The target was a DUF4276 family protein, or possibly one domain of it, and the binder was an 85-residue helical miniprotein.

Target sequence: MVKASFIVEGQTEIELVRSDYFKKWLMQYCGIELIGNPKDGNCKGKGNMCAAKLEALAEKIRKQDAPDVIVVLADLDPDADVLCITERKKRIGSRHIDLVVIARNALEAWFLADTEAMRSWLRDGQFYEPVPESHMQPWDALKNYGKAANRGPGSKPGFARKFIRDQRFDLERAASHENCPSASYCVEKLKQLGNKGKS

Starting binder sequence: MARRPRITLAERRRLRRASRAFERFMDAHDDEGAIRLLRRLYRRIDDQRMKARADMVIQELVDGDGDAFARRKMAEFARLFFARR

The two are predicted to dock like this:
């Protein structure tokens, strides 16, 4: 069992990482035990996802929790048309970090990619988002879909928590969407990371 | 009606040139060259679906999973580009 701690960019990522769903999914399907307090890995915004601050945070986490691996989960910059994911990863840095996962544009694109959960939230059995990663601001897309269905999502962290728990968001369903490759990357690499601990 | 994507002759030629250049970089074991090439291509893609796919190919190159894997991912991207509705 590979012991992992997560460093996350913000509100939606922390709700995913601290969820019972994600802890169980990591254990059952990746062979990963999530350890440490998820709040200790919260960078609280894009400006803190830089190499120097991540190095210090990673050292603190290794001292406190001694994980086998550290994983960063972050969003792509709002200017995604001028930056690719690997340029964002370079700015984050890789020293002391074993895997960096970037949600293309934002983590909410993965919520849009889970058709079953979105249909449940909107009470619309016909809902389908054809290109979850086309929205430069996926949260705004969620708000617009909700408005059209008389469903307000509320705050980002409140929505994420309820969407995961009550709509039973499933990362595997998001990864299986034909047009959400950043979720597919996440699932693939976490499963690979858990397998690296087996010799 | 809206089934045919708007892939111009210029876009087709650009992808073919990029594919040939990619293969030359891979034959020379020049991962840095291949990455720079694909980043330039990425910036010129307007279709967000294809842009996300190109981003995936770049990630697989940076991960360093081997030349055969990188070539397969590039070929898959090219096929999706040409098969768009």
């Amino acid at each position: 069992m590979v012991k992992a701690s997560f460093i996350v960019e913000g509100q939606t990522e922390i709700e995913l990482v601290r969820s019972d769903y994600f802890k169980k999914w990591l254990m059952q399907y990746c062979g990963i035990e999530l350890i440490g307090n998820p709040k200790d890995g919260n960078c609280k915004g894009k400006g803190n996802m830089c190499a120097a601050k991540l190095e210090a945070l990673a050292e603190k986490i290794r001292k406190q929790d001694a994980p086998d691996v550290i994983v960063v989960l972050a969003d792509l910059d709002p200017d995604a048309d001028v930056l690719c994911i690997t340029e964002r990863k370079k700015r984050i840095g890789s020293r002391h970090i074993d895997l960096v996962v970037i949600a293309r544009n934002a983590l909410e694109a993965w919520f849009l990619a889970d058709t079953e959960a979105m249909r449940s939230w909107l009470r619309d059995g016909q809902f389908y988002e054809p290109v979850p990663e086309s929205h430069m601001q996926p949260w705004d897309a969620l708000k617009n879909y909700g408005k059209a269905a008389n469903r307000g999502p509320g705050s980002k962290p409140g929505f994420a928590r309820k969407f995961i728990r009550d709509q039973r968001f499933d990362l595997e369903r998001a990864a299986s969407h034909e047009n959400c490759p950043s979720a597919s990357y996440c699932v693939e690499k976490l499963k690979q990371l858990g397998n690296k601990g087996k010799s | 009606m809206a089934r045919r994507p708007r892939i111009t002759l210029a876009e087709r030629r650009r992808l073919r040139r990029a594919s040939r250049a990619f293969e030359r970089f891979m034959d020379a074991h020049d991962d840095e060259g291949a990455i720079r090439l694909l980043r330039r291509l990425y910036r010129r893609i307007d279709d967000q679906r294809m842009k996300a796919r190109a981003d995936m190919v770049i990630q697989e190159l940076v991960d360093g999973d081997g030349d055969a894997f990188a070539r397969r991912k590039m070929a898959e991207f090219a096929r999706l580009f040409f098969a768009r509705r």

The site comprised two helical patches of the target, I85–K89 and P181–Q192, with loop residues including L83, C84, R104, E178 and N179. The binder faced it mainly through helices 2 and 3. All structures and binding changes were computed, and none was measured in the laboratory. Each design was compared with the parent sequence, meaning the best obtained up to that point.

## Design 1: K51Q and D63E

In binder helix 3, K51 grazed target D81 and R104, while D63 hydrogen-bonded to target Y185 and formed a salt bridge with K189. Under K51Q and D63E, predicted affinity fell sharply, and no reliable complex emerged. The longer glutamate may have misplaced the carboxylate, although K51Q could also have contributed.

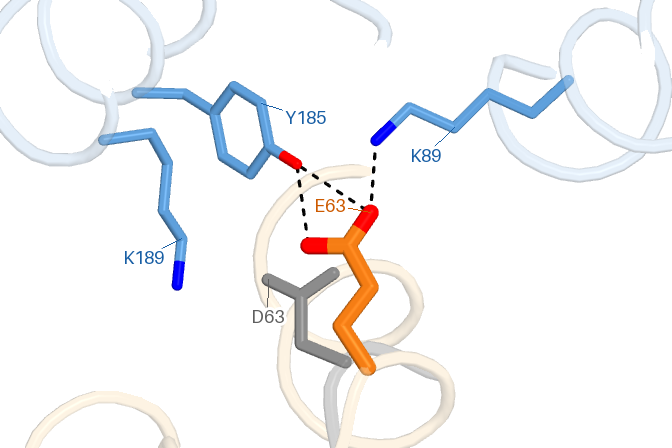
D63E near target K89, Y185 and K189, with the old side chain gray, the new one orange and target residues blue. Only one of the repeated predictions is pictured each time, with dashes for its possible hydrogen bonds; some don't hold up in repeat predictions, and the text doesn't count them.

## Design 2: R53H and M56L

In helix 3, R53 hydrogen-bonded to the backbone of target E178, and M56 lay against target P181 and Y185. The R53H/M56L variant was predicted to be a much stronger binder and became the parent sequence. H53 kept the backbone bond, added one to N179 and rested on P181, while L56 retained methionine's partners. These less flexible side chains may have fitted more snugly around the proline, but their contributions were not separated.

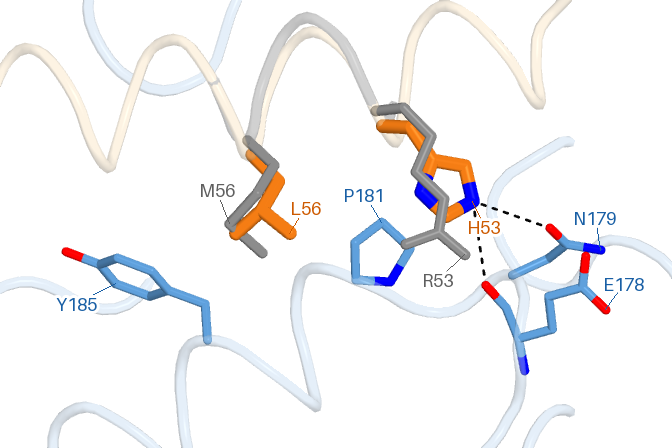
R53H and M56L with target E178, N179, P181 and Y185.

## Design 3: E60Q and D63L

Binder E60 and D63 both contacted target Y185 and paired with K189, with E60 also near the like-charged E188. With E60Q and D63L, the modelled binder held the target far less firmly and could not be placed reliably. Losing both charges beside K189 probably outweighed any relief of repulsion.

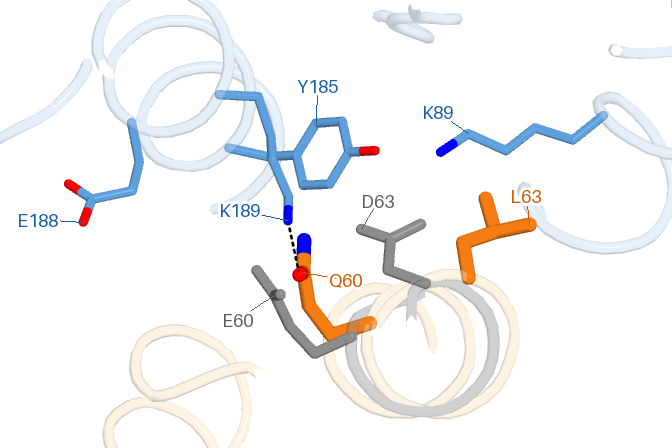
E60Q and D63L near target K89, Y185, E188 and K189.

## Design 4: Q59L and F69Y

Binder Q59 touched target I85, T86 and Y185 and hydrogen-bonded to K89, whereas F69, in helix 4, only brushed E188 and K189. Introducing Q59L and F69Y left predicted binding about steady, and neither was kept. L59 lay against K89 and Y185 without the hydrogen bond, Y69 bonded to E188, and binder D63 lost its salt bridge. Gains and losses may have cancelled.

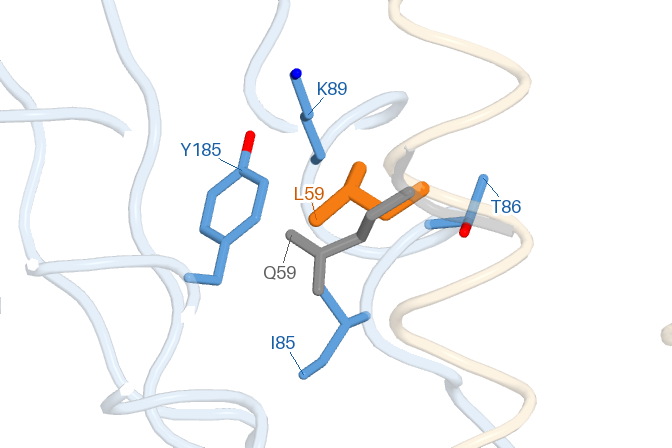
Q59L with target I85, T86, K89 and Y185.

## Design 5: A2T

A2, in the binder's N-terminal loop, had no lasting target contact. Under A2T, computed affinity hardly moved, and the parent sequence stood. Threonine likewise stayed clear of the target.

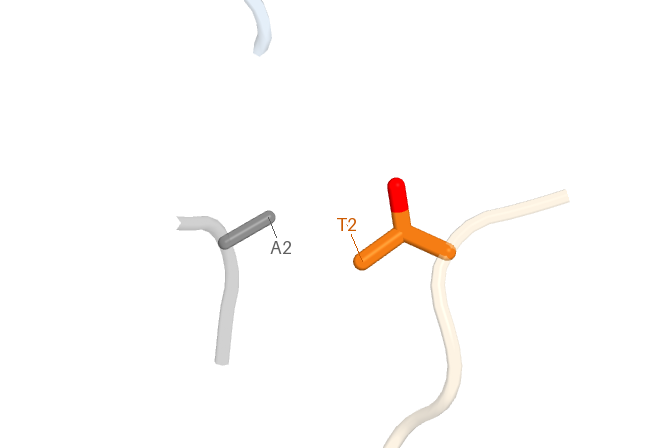
A2T, with the old binder laid onto the new pose and no target residue close enough to draw.

## Design 6: A78L

A78, in binder helix 4, also lacked a stable target contact. The A78L variant was predicted to be neither stronger nor weaker and was not retained. Leucine found no partner, so its added hydrophobic surface presumably went unused.

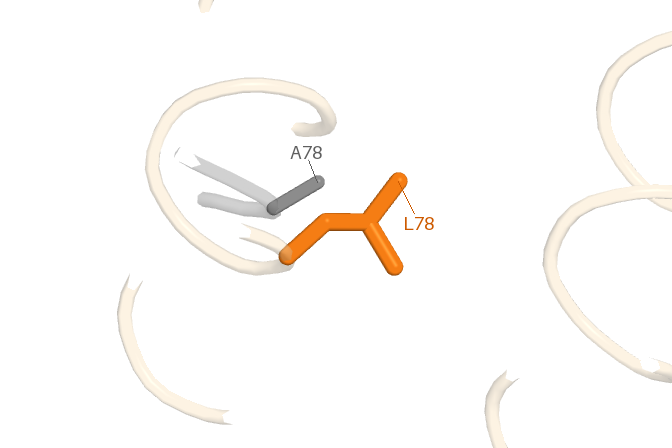
A78L, with no target residue close enough to draw.

## Design 7: R49M

R49, in binder helix 3, rested against target V131 and N179 and formed a salt bridge with E178. With R49M, the modelled binder held the target about as firmly, and the parent sequence was kept. Methionine preserved the V131 and N179 contacts, suggesting that arginine's aliphatic stem mattered more than its charge.

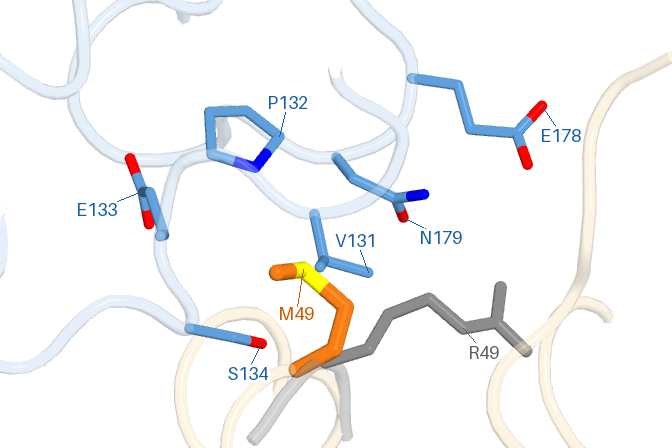
R49M near target V131, E133, S134, E178 and N179.

## Design 8: Q48F and L80F

Binder Q48, in helix 3, touched target S134, and L80, in helix 4, touched target E178. Introducing Q48F and L80F loosened predicted binding, and both were dropped. The rings kept those contacts, and F80 also reached N179. No lost contact explained the decline, though these polar surroundings may have suited phenylalanine poorly.

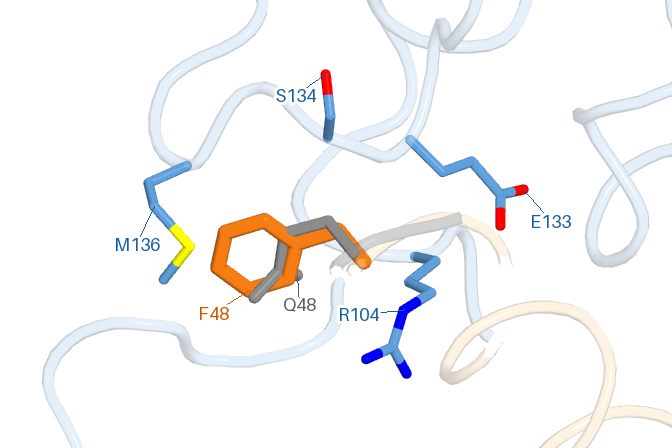
Q48F near target R104, E133, S134 and M136.

## Design 9: R49Y and D55M

Binder R49 contacted target V131, E178 and N179. D55, in helix 3, lay against target C84 and I85, bonding to the I85 backbone and pairing with R104. Under R49Y and D55M, predicted affinity dropped steeply, leaving no dependable binding mode. Methionine could not replace the carboxylate's polar interactions, a plausible cause, although tyrosine may also have crowded position 49.

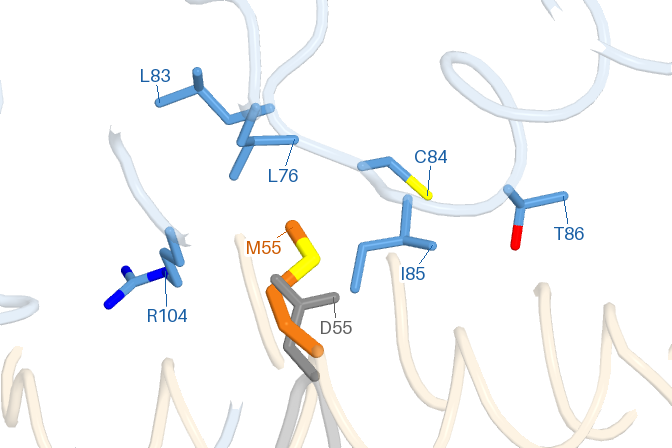
D55M near target L83, C84, I85, T86 and R104.

## Design 10: R49E and Q59A

Binder R49 paired with target E178, and Q59 spanned target I85, T86, K89 and Y185. The R49E/Q59A variant was a far weaker predicted binder, with an uncertain placement. Glutamate may have been repelled by E178, and alanine was probably too short to fill glutamine's space.

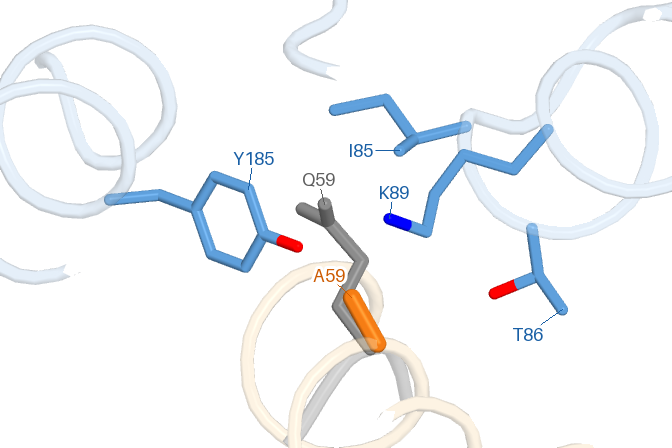
Q59A near target I85, T86, K89 and Y185.

## Design 11: A52K and Q59I

A52, in binder helix 3, sat against target E133 and P181, and Q59 hydrogen-bonded to target K89. With A52K and Q59I, the modelled hold was much less firm, and the complex was poorly defined. Since a design carrying leucine at 59 had been tolerated, loss of that bond seemed an insufficient explanation. Crowding by lysine or isoleucine's β-branching was more likely.

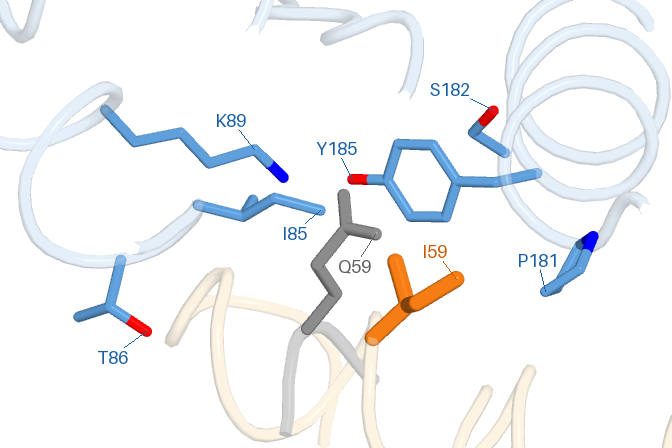
Q59I near target I85, T86, K89, P181 and Y185.

## Design 12: R39H

R39, in binder helix 2, hydrogen-bonded to target T86 but lay near the positive K90. Introducing R39H tightened predicted binding, and the design became the parent sequence. Histidine settled against T86 and, being shorter and mostly neutral, probably relieved repulsion from K90.

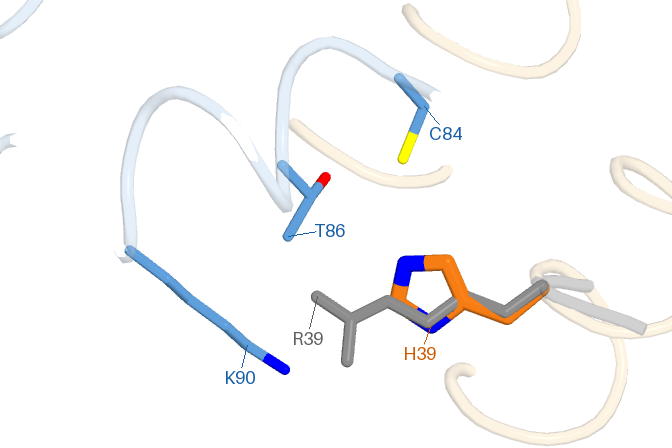
R39H with target C84, T86 and K90.

## Design 13: K51R and F82R

Binder K51 only skimmed target R104, and F82, in helix 4, made no persistent target contact. Under K51R and F82R, computed affinity was essentially unchanged, and the design was set aside. Neither arginine engaged the target more than its predecessor had.

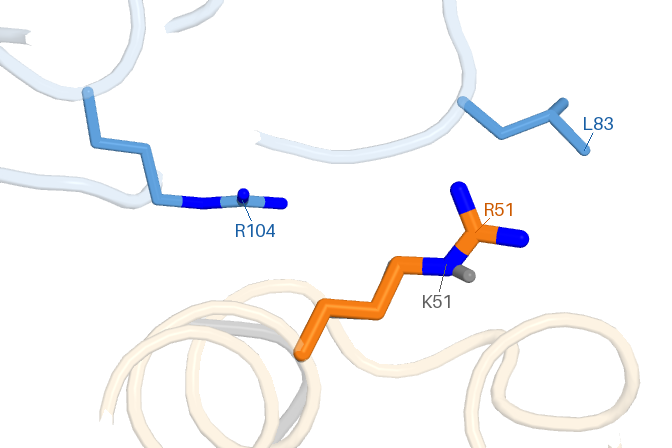
K51R near target L83 and R104.

## Design 14: K51R and D67S

Binder K51 lay at the fringe of target R104, and D67, in the loop after helix 3, had no regular partner. The K51R/D67S variant was the stronger predicted binder and became the parent sequence. R51 remained marginal, and S67 just reached target Q192. Elsewhere, binder Q48 bonded to R104, F69 met S184, and E60 no longer lay close to E188, while L56 and D63 lost packing against Y185. Design 13 pointed toward D67S as the cause, perhaps through a small shift of the binder, but it was never tested alone.

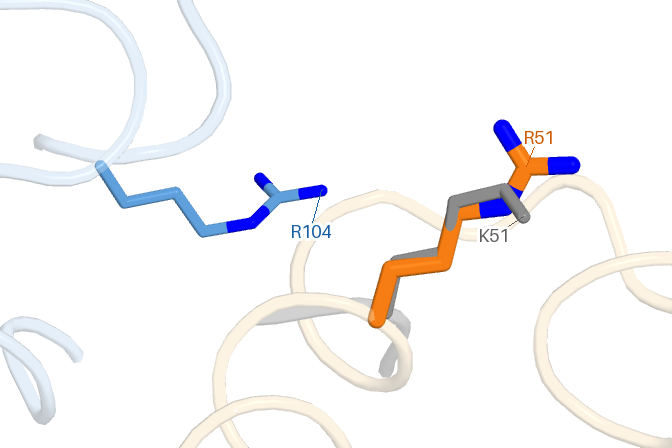
K51R near target R104.

## Design 15: D63W and S67Q

Binder D63 bonded to target Y185 and K189, and S67 grazed target Q192. With D63W and S67Q, the modelled binder held less firmly, and both were discarded. W63 lay instead against T86, K89 and K90, Q67 had no stable contact, and binder D65 lost its salt bridge to K189. The new packing apparently did not make up for the lost polar bonds.

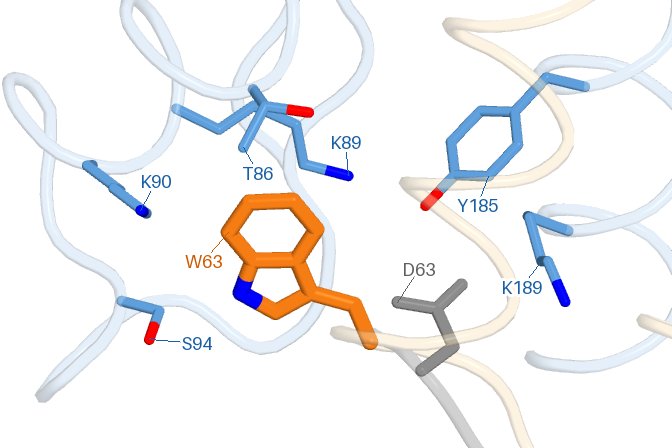
D63W near target T86, K89, K90, Y185 and K189.

## Design 16: A52R and F69V

Binder A52 nestled among target R104, E133 and P181, and F69 covered target S184 and E188. Introducing A52R and F69V loosened predicted binding greatly, and no trustworthy arrangement was found. Arginine, like lysine earlier, was probably too large for position 52, although valine may also have forfeited the ring's contacts.

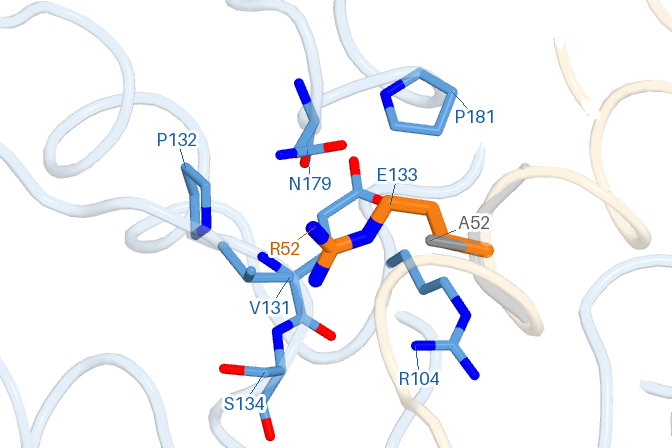
A52R, laid onto the earlier design's pose, near target R104, E133, N179 and P181.

## Design 17: A2I and I58Y

Binder A2 was free of the target, while I58, in helix 3, rested on target T86. Under A2I and I58Y, predicted affinity fell markedly, and the parent sequence stood. I2 grazed P130, and Y58 still touched T86. However, binder H39 lost a hydrogen bond to T86, and D63 exchanged K189 for K89, suggesting that the bulky ring had displaced its neighbours.

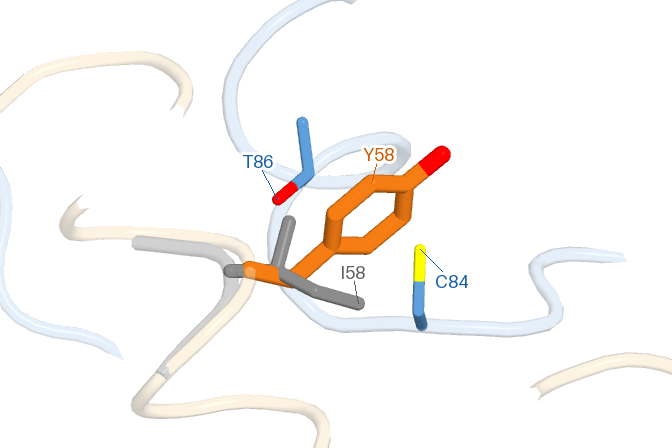
I58Y with target C84 and T86.

## Final design and preferences of the site

Design 14 was the best overall. It carried R39H, K51R, R53H, M56L and D67S and was predicted to bind far more strongly than the starting binder, through a confidently modelled interface.

Final binder sequence: MARRPRITLAERRRLRRASRAFERFMDAHDDEGAIRLLHRLYRRIDDQRMRAHADLVIQELVDGDGSAFARRKMAEFARLFFARR

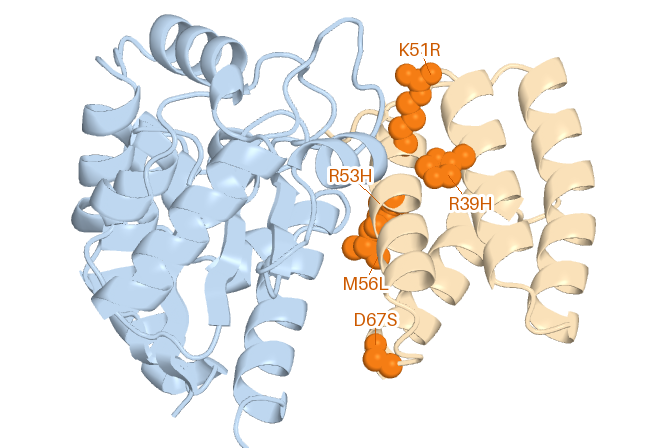
The final complex, with the target pale blue, the binder pale orange and side chains differing from the start as orange spheres.

The predictions favored an interface carried by helix 3, with acidic side chains facing the target's basic ones: D55 at R104, and E60, D63 and D65 at K189. Around target P181, they favored small A52 with compact H53 and L56. Position 49 accepted arginine or methionine, and position 59 glutamine or, alongside F69Y, leucine. Histidine was preferred to arginine at 39, near target T86 and K90. Binder Y42 and R43 supplied further polar contacts but were never varied.

The predictions disfavored long basic residues at 52, aromatic bulk at 58, replacement of D55 or D63, and alanine or isoleucine at 59. Each of these was seen only in double mutants, so the individual assignments remained inferences.